Side-chain changes in an antibody Fv modelled against a DUF5619 domain-containing protein

The target was a bacterial DUF5619 domain-containing protein, possibly a single domain of it.

Target (residues given without a prefix): MVMASNELLGFTGNHVRLTIDNPDLDLELATNMAKEKAEELSDDPMLLAWSNGKTGEYYPTADCGSSNKPPWLVFAESRGADIAININDGEYIFLYLAF

Starting Fv (heavy chain H: and light chain L:, each numbered sequentially): VH: EVKLEESGGGLVQPGGSMKLSCAASGFSVGLYTTDWVRQSPEKGLEWVAEILYDSDGGAIHYAESVKGRFTVSRDDSKSSVYLQMNSLRAEDTGIYYCSGGLYAYWGQGTLVTVSA VL: QVVLTQSPGIMSASPGEKVTITCSASSSATFFYWFQQKPGTSPKLWIYSISLLASGVPARFRGSGSGTSYSLTISRMEAEDAATYYCQQLYWDTTTFGGGTKLEIK

A model of the two together, with the target as the first chain:
Amino acid sequence: MVMASNELLGFTGNHVRLTIDNPDLDLELATNMAKEKAEELSDDPMLLAWSNGKTGEYYPTADCGSSNKPPWLVFAESRGADIAININDGEYIFLYLAF
Amino acid sequence: EVKLEESGGGLVQPGGSMKLSCAASGFSVGLYTTDWVRQSPEKGLEWVAEILYDSDGGAIHYAESVKGRFTVSRDDSKSSVYLQMNSLRAEDTGIYYCSGGLYAYWGQGTLVTVSA
Amino acid sequence: QVVLTQSPGIMSASPGEKVTITCSASSSATFFYWFQQKPGTSPKLWIYSISLLASGVPARFRGSGSGTSYSLTISRMEAEDAATYYCQQLYWDTTTFGGGTKLEIK
């Protein structure tokens, strides 16, 4: 799935943009970096969703309703996600629920 | 500190009604999903219903086994979520939990017994 | 309607043994949670998003899986791990729990 970098403009929580210049950046490293950043904003953030813009992979892959938004974004927003960690203008996006 | 407390359980006859409450503190019910999950020895954990994040009391989903009989509501001013249960059946017997923040937090549960 | 089948229903393990509990789904949807529950207490979120440990969960626990097949593994059983474990699959407008696996210490 291709997601424009501005799909999160209406996001009501904290939208954090990171620029990572690392040729070895992959999903695992991105996940760890996003978690570290989310922990600066909340004591115990819970990852709800992610998107890999390089591959089109995303999580969760649950069946989507009739929404125009990506299913992972709809899932996380409807469950109250309030931190978005956006790496390299949509290359990796992680959505967290903070308490 | 996040805290959820269920109340309102007890003994009720088949066909009767009961309203459960889930009171939250340290947690905004209007900004996070709240789920009702029940537990019985026969079926284990069974999802009952959820009310999703939405300032207008938005998306509410029910298990097929309770559709038409149970209604979820939310009162932000009291930081509470409710489960109205009508036309109760013996198979509705169990411990009812409210869970918040997409199952990150759980209350202690309240027992509902549906018996003649 | 989605059905989750957990296996085994009951098992015992000695301290130090590797434990694997499996959960099979009737359809592919990949938002999986695991819960731990001890008698007389509420369930606790244990593993979320397939493989991420909830806060306070010991590193000896792992979650894995894809498609319709998921598992919870304990690398080295400890007495405190004795509990019932439930898997859960979440969809847009419904969710389903597995029947549970009761794990006992020998």

All structures were computed, and effects on binding were inferred from those models rather than measured.

The first mutant combined L:p.Tyr48Ser in the framework with L:p.Trp92Ile in CDR-L3, and ranked lower than the starting design, which remained the running best. L:Tyr48 had rested against Met46 and Leu47, and L:Trp92 against Cys64, Val74 and Phe75. The mutant could not be placed confidently on the target, perhaps because two hydrophobic patches lost their aromatic cover at once.

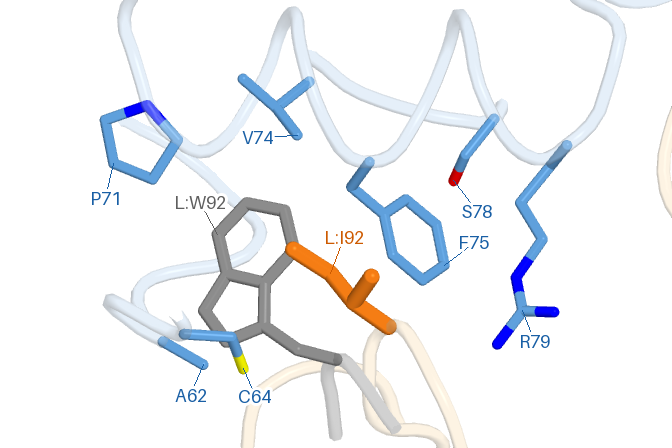
L:p.Trp92Ile near Cys64, Val74 and Phe75, with the old side chain gray, the new one orange and target residues blue. Here and below, any dashes link polar atoms that lie close in one sampled model; some don't hold up in repeat predictions, and the text doesn't count them.

With L:p.Ala29Glu and L:p.Phe32Ile, both in CDR-L1, predicted affinity increased, and this mutant became the running best. L:Glu29 only grazed Thr61 and Ala62, while L:Ile32 lacked the backbone hydrogen bond that L:Phe32 had made to Tyr59. H:Phe27 also left Phe99. These contacts did not explain the gain.

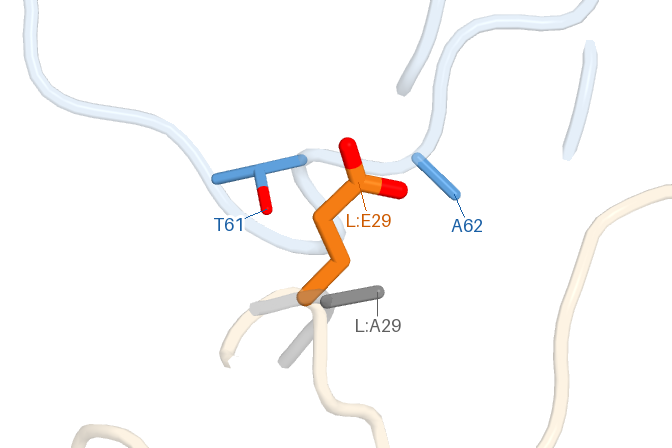
L:p.Ala29Glu beside Thr61 and Ala62.

Pairing L:p.Tyr33Arg in CDR-L1 with L:p.Tyr91Thr in CDR-L3 left predicted affinity about level, and neither was kept. Before and after, L:33 barely reached Met46 and Leu48, and L:91 barely reached Phe75 and Arg79. Such marginal contact may explain why very different side chains were tolerated.

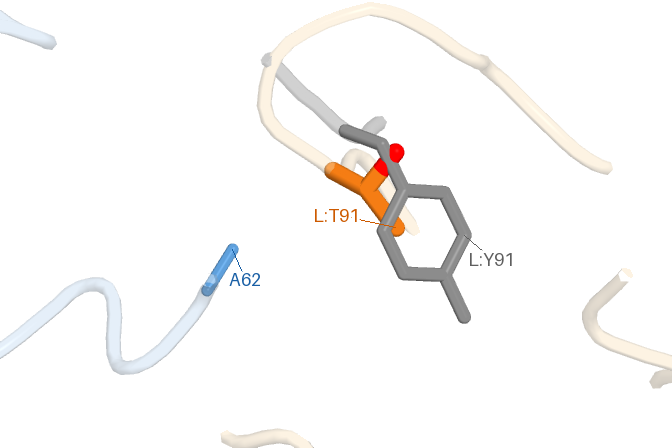
L:p.Tyr91Thr near Ala62.

L:p.Phe31Tyr in CDR-L1 and L:p.Leu52Val in CDR-L2 together made no clear difference to the ranking, so the running best stood. The new hydroxyl allowed L:Tyr31 a hydrogen bond to the Leu48 backbone while its ring stayed against Tyr59, Pro60 and Phe75. The shorter L:Val52, however, lost touch with Leu47, and heavy-chain packing on Ser78 and Arg79 diminished. These effects may have cancelled.

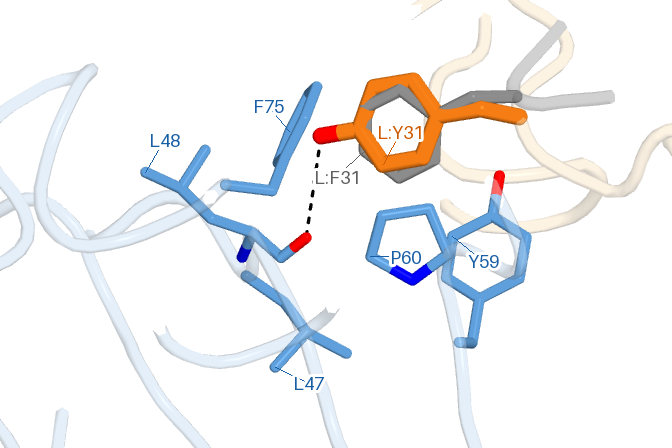
L:p.Phe31Tyr among Leu47, Leu48, Tyr59, Pro60 and Phe75.

The single change L:p.Leu90Glu in CDR-L3 produced a large predicted gain and was carried forward. The leucine had scarcely met Phe75, whereas the glutamate packed against it and formed a salt bridge with Arg79. That helical arginine had already paired with H:Glu50 in the starting design, and a carboxylate from the light chain probably compensated its charge more fully. L:Ile32 also gained a backbone hydrogen bond to Tyr59, although H:Thr33 ceased to pack on Arg79.

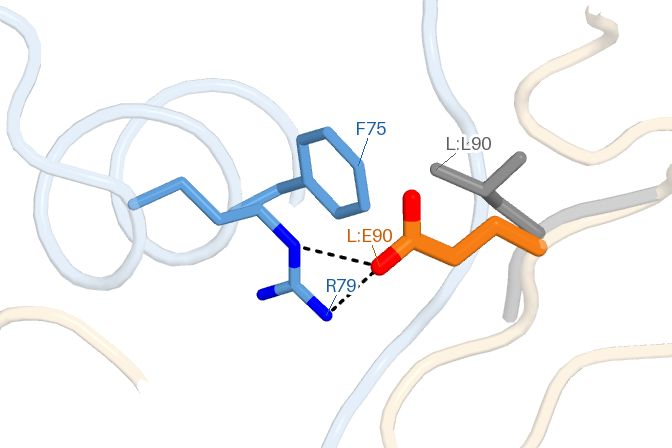
L:p.Leu90Glu with Phe75 and Arg79.

The next mutant carried H:p.Leu102Asn in CDR-H3 and L:p.Phe31Tyr. Its predicted affinity was higher, making it the running best. H:Asn102 kept the leucine's contacts with Met46, Leu48 and Arg79, and L:Tyr31 retained its ring contacts while adding a hydrogen bond to the Leu47 backbone. Satisfying a backbone group at little cost in packing was a plausible benefit, but the two contributions could not be separated.

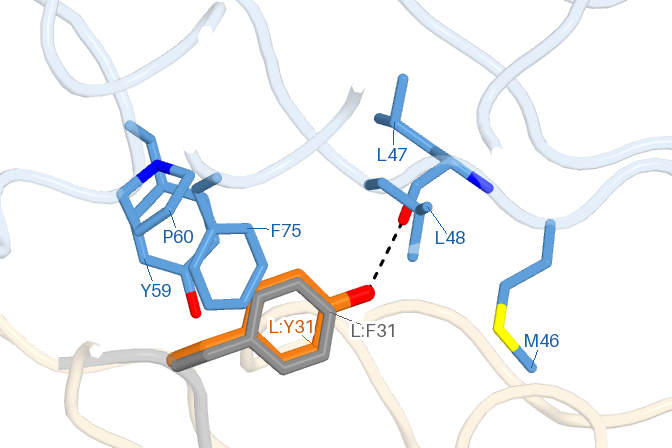
L:p.Phe31Tyr beside Met46, Leu47, Leu48, Tyr59, Pro60 and Phe75.

H:p.Thr33Asn in CDR-H1, H:p.Tyr53His and H:p.Asp56Ala in CDR-H2, and L:p.Trp92Leu were jointly expected to help, and all were retained. H:Asn33 bonded to the Ser78 backbone, which the threonine had by then only skimmed. H:His53 hydrogen-bonded to the backbone of Glu77, Ser78 and Gly80, where the tyrosine had bonded only to Ser78. H:102 and L:48 gained bonds to the Arg79 and Pro45 backbones, respectively. L:Leu92 kept Val74 but gave up packing on Cys64, Phe75 and Ser78, and H:56 stayed clear of the target. Helix ends expose unpaired backbone groups, so better hydrogen bonding around Ser78 may have outweighed the lost packing.

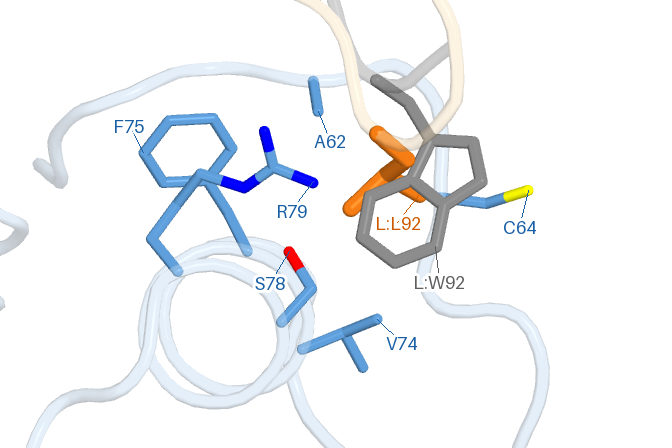
L:p.Trp92Leu near Cys64, Val74, Phe75, Ser78 and Arg79.

L:p.Glu90Asp alone was predicted to be roughly neutral and was not adopted. The shorter aspartate no longer packed along Arg79, but preserved the salt bridge and the contact with Phe75. Charge therefore seemed to matter more here than side-chain length.

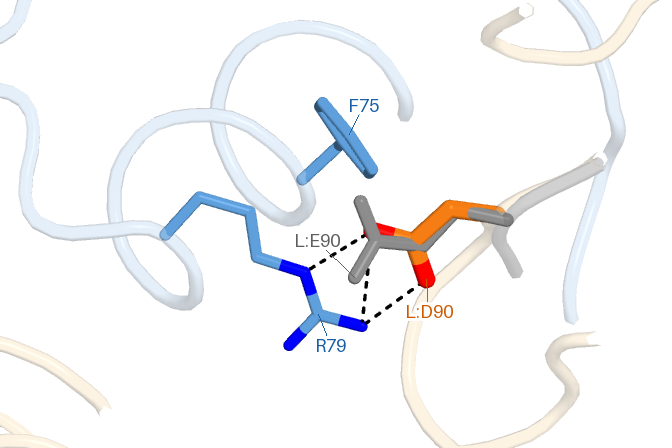
L:p.Glu90Asp with Phe75 and Arg79.

A mutant bearing H:p.His53Tyr, H:p.Asn102Leu, L:p.Ser28Asp and L:p.Glu29Leu ranked far lower and was discarded. The heavy-chain changes removed side chains from positions bonded to the backbone between Glu77 and Gly80, while the CDR-L1 changes altered residues bonded to Thr61 and Ala62. No reliable complex emerged. Since H:Tyr53 and H:Leu102 had both served in earlier designs, these reversions were not a sufficient explanation.

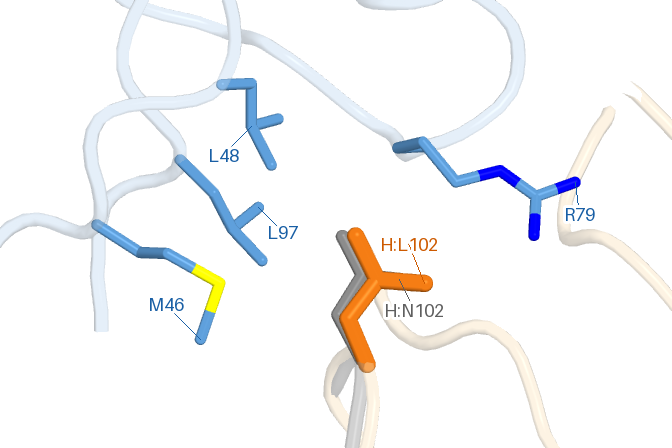
H:p.Asn102Leu near Met46, Leu48, Arg79 and Leu97, with the mutant overlaid on the earlier design's pose.

The adjacent changes L:p.Tyr48Asn and L:p.Ser49Arg, at the start of CDR-L2, caused a large predicted loss and were dropped. L:Tyr48 had covered Met46 and Leu47 and bonded to the Pro45 backbone, while L:Ser49 had sat just within reach of Leu47 and Tyr59. The mutant's placement was uncertain. Losing the ring, or crowding a bulky cation against this hydrophobic strand, could each have been responsible.

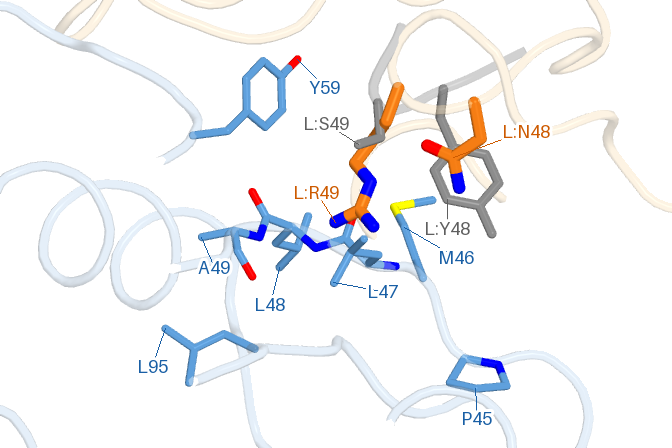
L:p.Tyr48Asn and L:p.Ser49Arg near Pro45, Met46, Leu47 and Tyr59, with the mutant overlaid on the earlier design's pose.

Predicted affinity decreased with H:p.Glu50Tyr in CDR-H2 and L:p.Glu29Asn, leaving the running best in place. H:Tyr50 hardly contacted Arg79, with which the glutamate had formed a salt bridge. L:Asn29 stayed engaged, its backbone bonding to Thr61 instead of Ala62, while L:Tyr48 lost its bond to Pro45. The missing charge pair was the likeliest cause, though it was not tested alone.

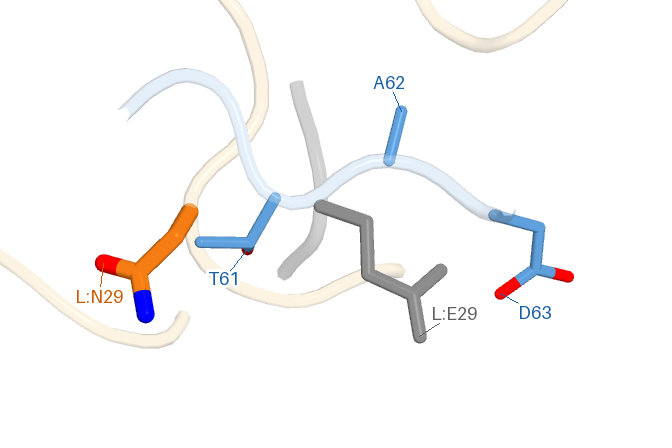
L:p.Glu29Asn beside Thr61, Ala62 and Asp63.

For H:p.Asn102Leu, L:p.Glu29Met, L:p.Ser49Ile and L:p.Tyr91Arg together, predicted affinity was much lower, and none was retained. L:Ile49 added packing on Leu47, Leu48 and Tyr59, H:Leu102 reached Leu48, and L:Arg91 made a backbone bond to Arg79. However, hydrogen bonds were lost from H:102 to Arg79, L:29 to Ala62, L:32 to Tyr59 and L:48 to Pro45. The added hydrophobic bulk apparently failed to replace them, and a positive charge near Arg79 may have added to the cost.

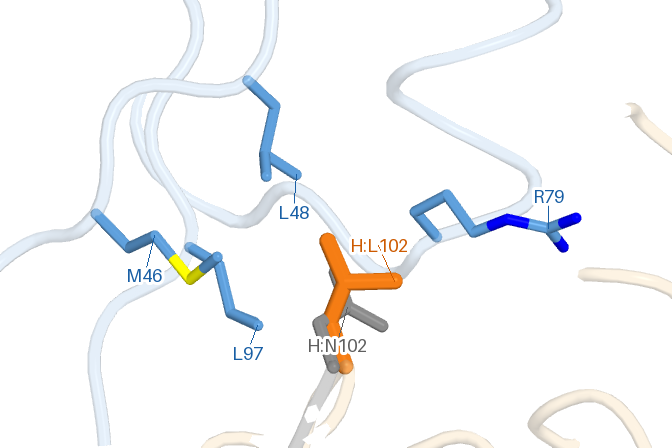
H:p.Asn102Leu among Met46, Leu48, Arg79 and Leu97.

Combining H:p.Asp54Lys in CDR-H2 with L:p.Glu90Asp left the ranking essentially unchanged, and the running best was kept. Neither residue at H:54 made lasting contact with the target, which probably explained the tolerance of a charge reversal. L:Asp90 again held the salt bridge to Arg79.

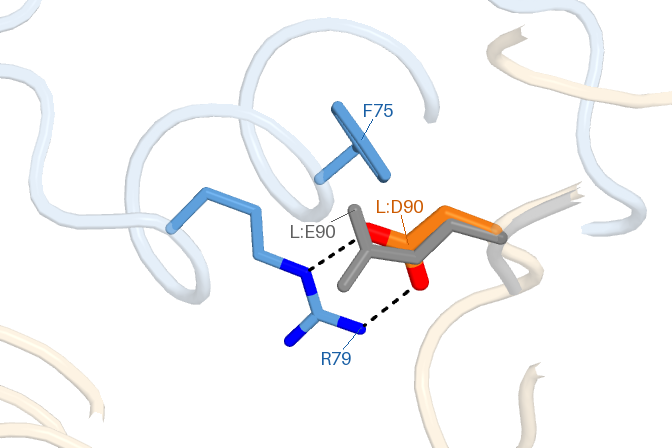
L:p.Glu90Asp facing Phe75 and Arg79.

H:p.Ala104Met in CDR-H3, L:p.Thr30Gly in CDR-L1 and L:p.Thr95Ser in CDR-L3 gave a predicted gain, and this mutant became the running best. H:Met104 packed on Phe99, as the alanine had, but offered the ring a larger nonpolar surface. L:Gly30 made a backbone hydrogen bond to Tyr59, which the threonine had only brushed, possibly because glycine let the loop approach more closely. L:95 remained outside the interface. No change could be credited individually.

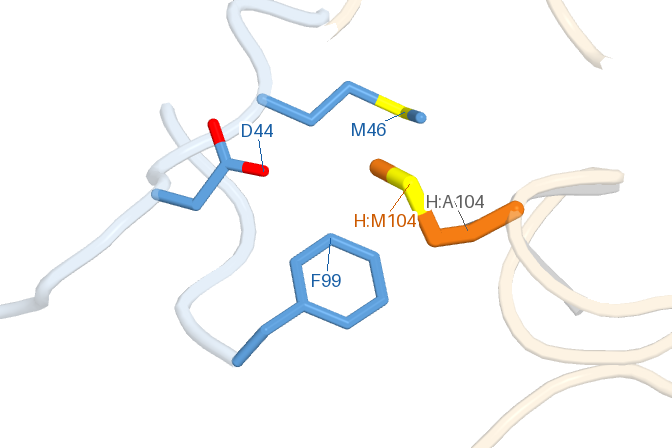
H:p.Ala104Met near Asp44, Met46 and Phe99.

With L:p.Tyr48Phe and L:p.Tyr91Gly, predicted affinity held roughly steady, and neither was taken forward. L:Phe48 lost the bond to Pro45 and the packing on Leu47 but still covered Met46, while L:Gly91 gave up the tyrosine's contact with Ala62. The hydroxyl at L:48 and the side chain at L:91 thus appeared dispensable.

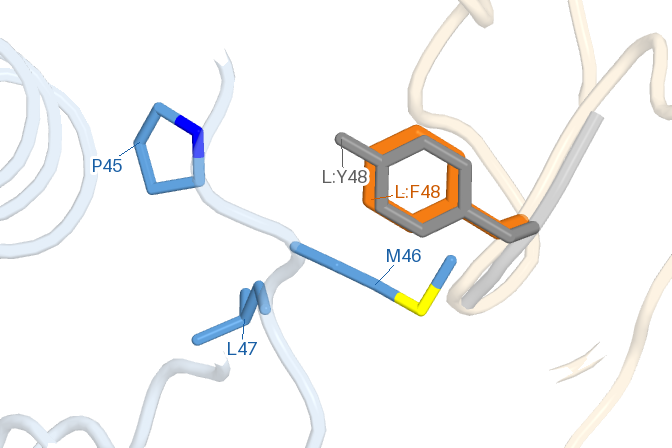
L:p.Tyr48Phe beside Pro45, Met46 and Leu47.

The combination of H:p.His53Tyr, L:p.Glu29Asp, L:p.Glu90Arg and L:p.Tyr91Phe was expected to hurt severely and was set aside. The original residues had bonded to Glu77 and Gly80, bonded to Thr61, paired with Arg79 and packed on Ala62, respectively. No convincing binding mode was found for the mutant. Replacing the acidic partner of Arg79 with another arginine suggested repulsion, although the other changes may have contributed.

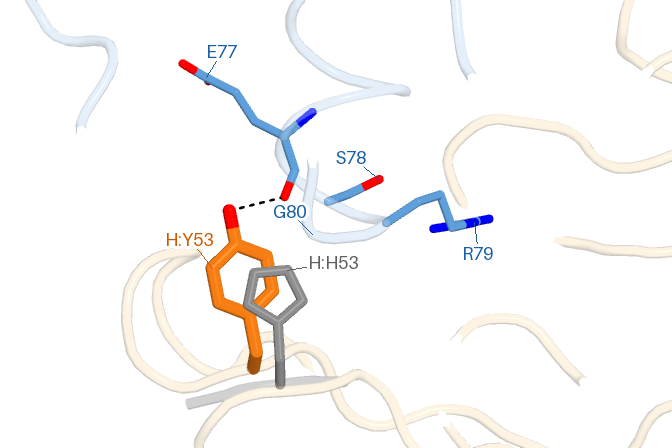
H:p.His53Tyr near Glu77, Ser78, Arg79 and Gly80.

L:p.Tyr48Trp with L:p.Ile50Leu in CDR-L2 ranked about equal to the running best and did not replace it. Like phenylalanine, L:Trp48 kept Met46 while losing Pro45 and Leu47, and L:Leu50 drew away from Tyr59. New contacts from L:Tyr31 to Leu47 and L:Leu92 to Asp63 may have compensated.

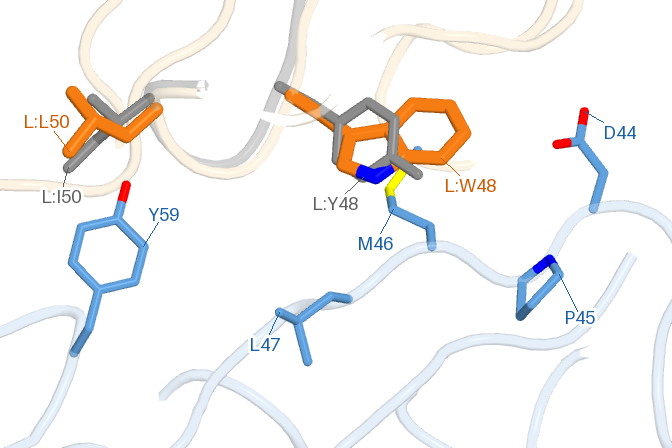
L:p.Tyr48Trp and L:p.Ile50Leu near Pro45, Met46, Leu47 and Tyr59.

The best design overall was therefore the mutant that introduced H:Met104, L:Gly30 and L:Ser95. It also inherited H:Asn33, H:His53, H:Ala56, H:Asn102, L:Glu29, L:Tyr31, L:Ile32, L:Glu90 and L:Leu92. It ranked far higher than the starting design, and its interface was predicted with confidence.

Final Fv: VH: EVKLEESGGGLVQPGGSMKLSCAASGFSVGLYNTDWVRQSPEKGLEWVAEILHDSAGGAIHYAESVKGRFTVSRDDSKSSVYLQMNSLRAEDTGIYYCSGGNYMYWGQGTLVTVSA VL: QVVLTQSPGIMSASPGEKVTITCSASSSEGYIYWFQQKPGTSPKLWIYSISLLASGVPARFRGSGSGTSYSLTISRMEAEDAATYYCQQEYLDTSTFGGGTKLEIK

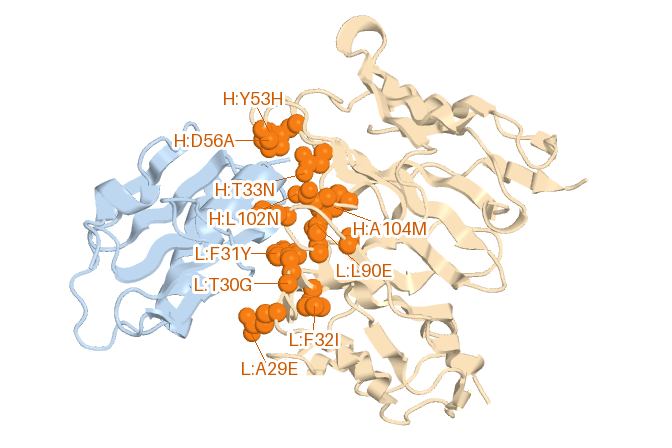
The whole final complex, with the target pale blue, the Fv pale orange and side chains that differ from the start shown as orange spheres.

Above all, the predictions favored acidic partners for Arg79: glutamate at H:50, and glutamate or aspartate at L:90, the only position where a lone change gave a gain. Around that arginine they favored hydrogen bonds to the backbone from Glu77 to Gly80, supplied by H:Asn33, H:His53 and H:Asn102, though these residues only arrived alongside other changes. Hydrophobic patches were best met by an aromatic ring at L:48 over Met46, L:Tyr31 against Leu48, Tyr59 and Phe75, leucine or tryptophan at L:92 on Val74 and Phe75, and H:Tyr32, H:Met104 and H:Tyr105 around Phe99. The favored CDR-L1 bonded to Thr61 through L:Glu29 and to Tyr59 through the backbone of L:Gly30 and L:Ile32.

The models argued against removing either acid, putting arginine at L:90, placing small polar residues at L:48, enlarging L:Ser49 or making L:29 hydrophobic, with the caveat that each of these losses came from a mutant carrying several changes.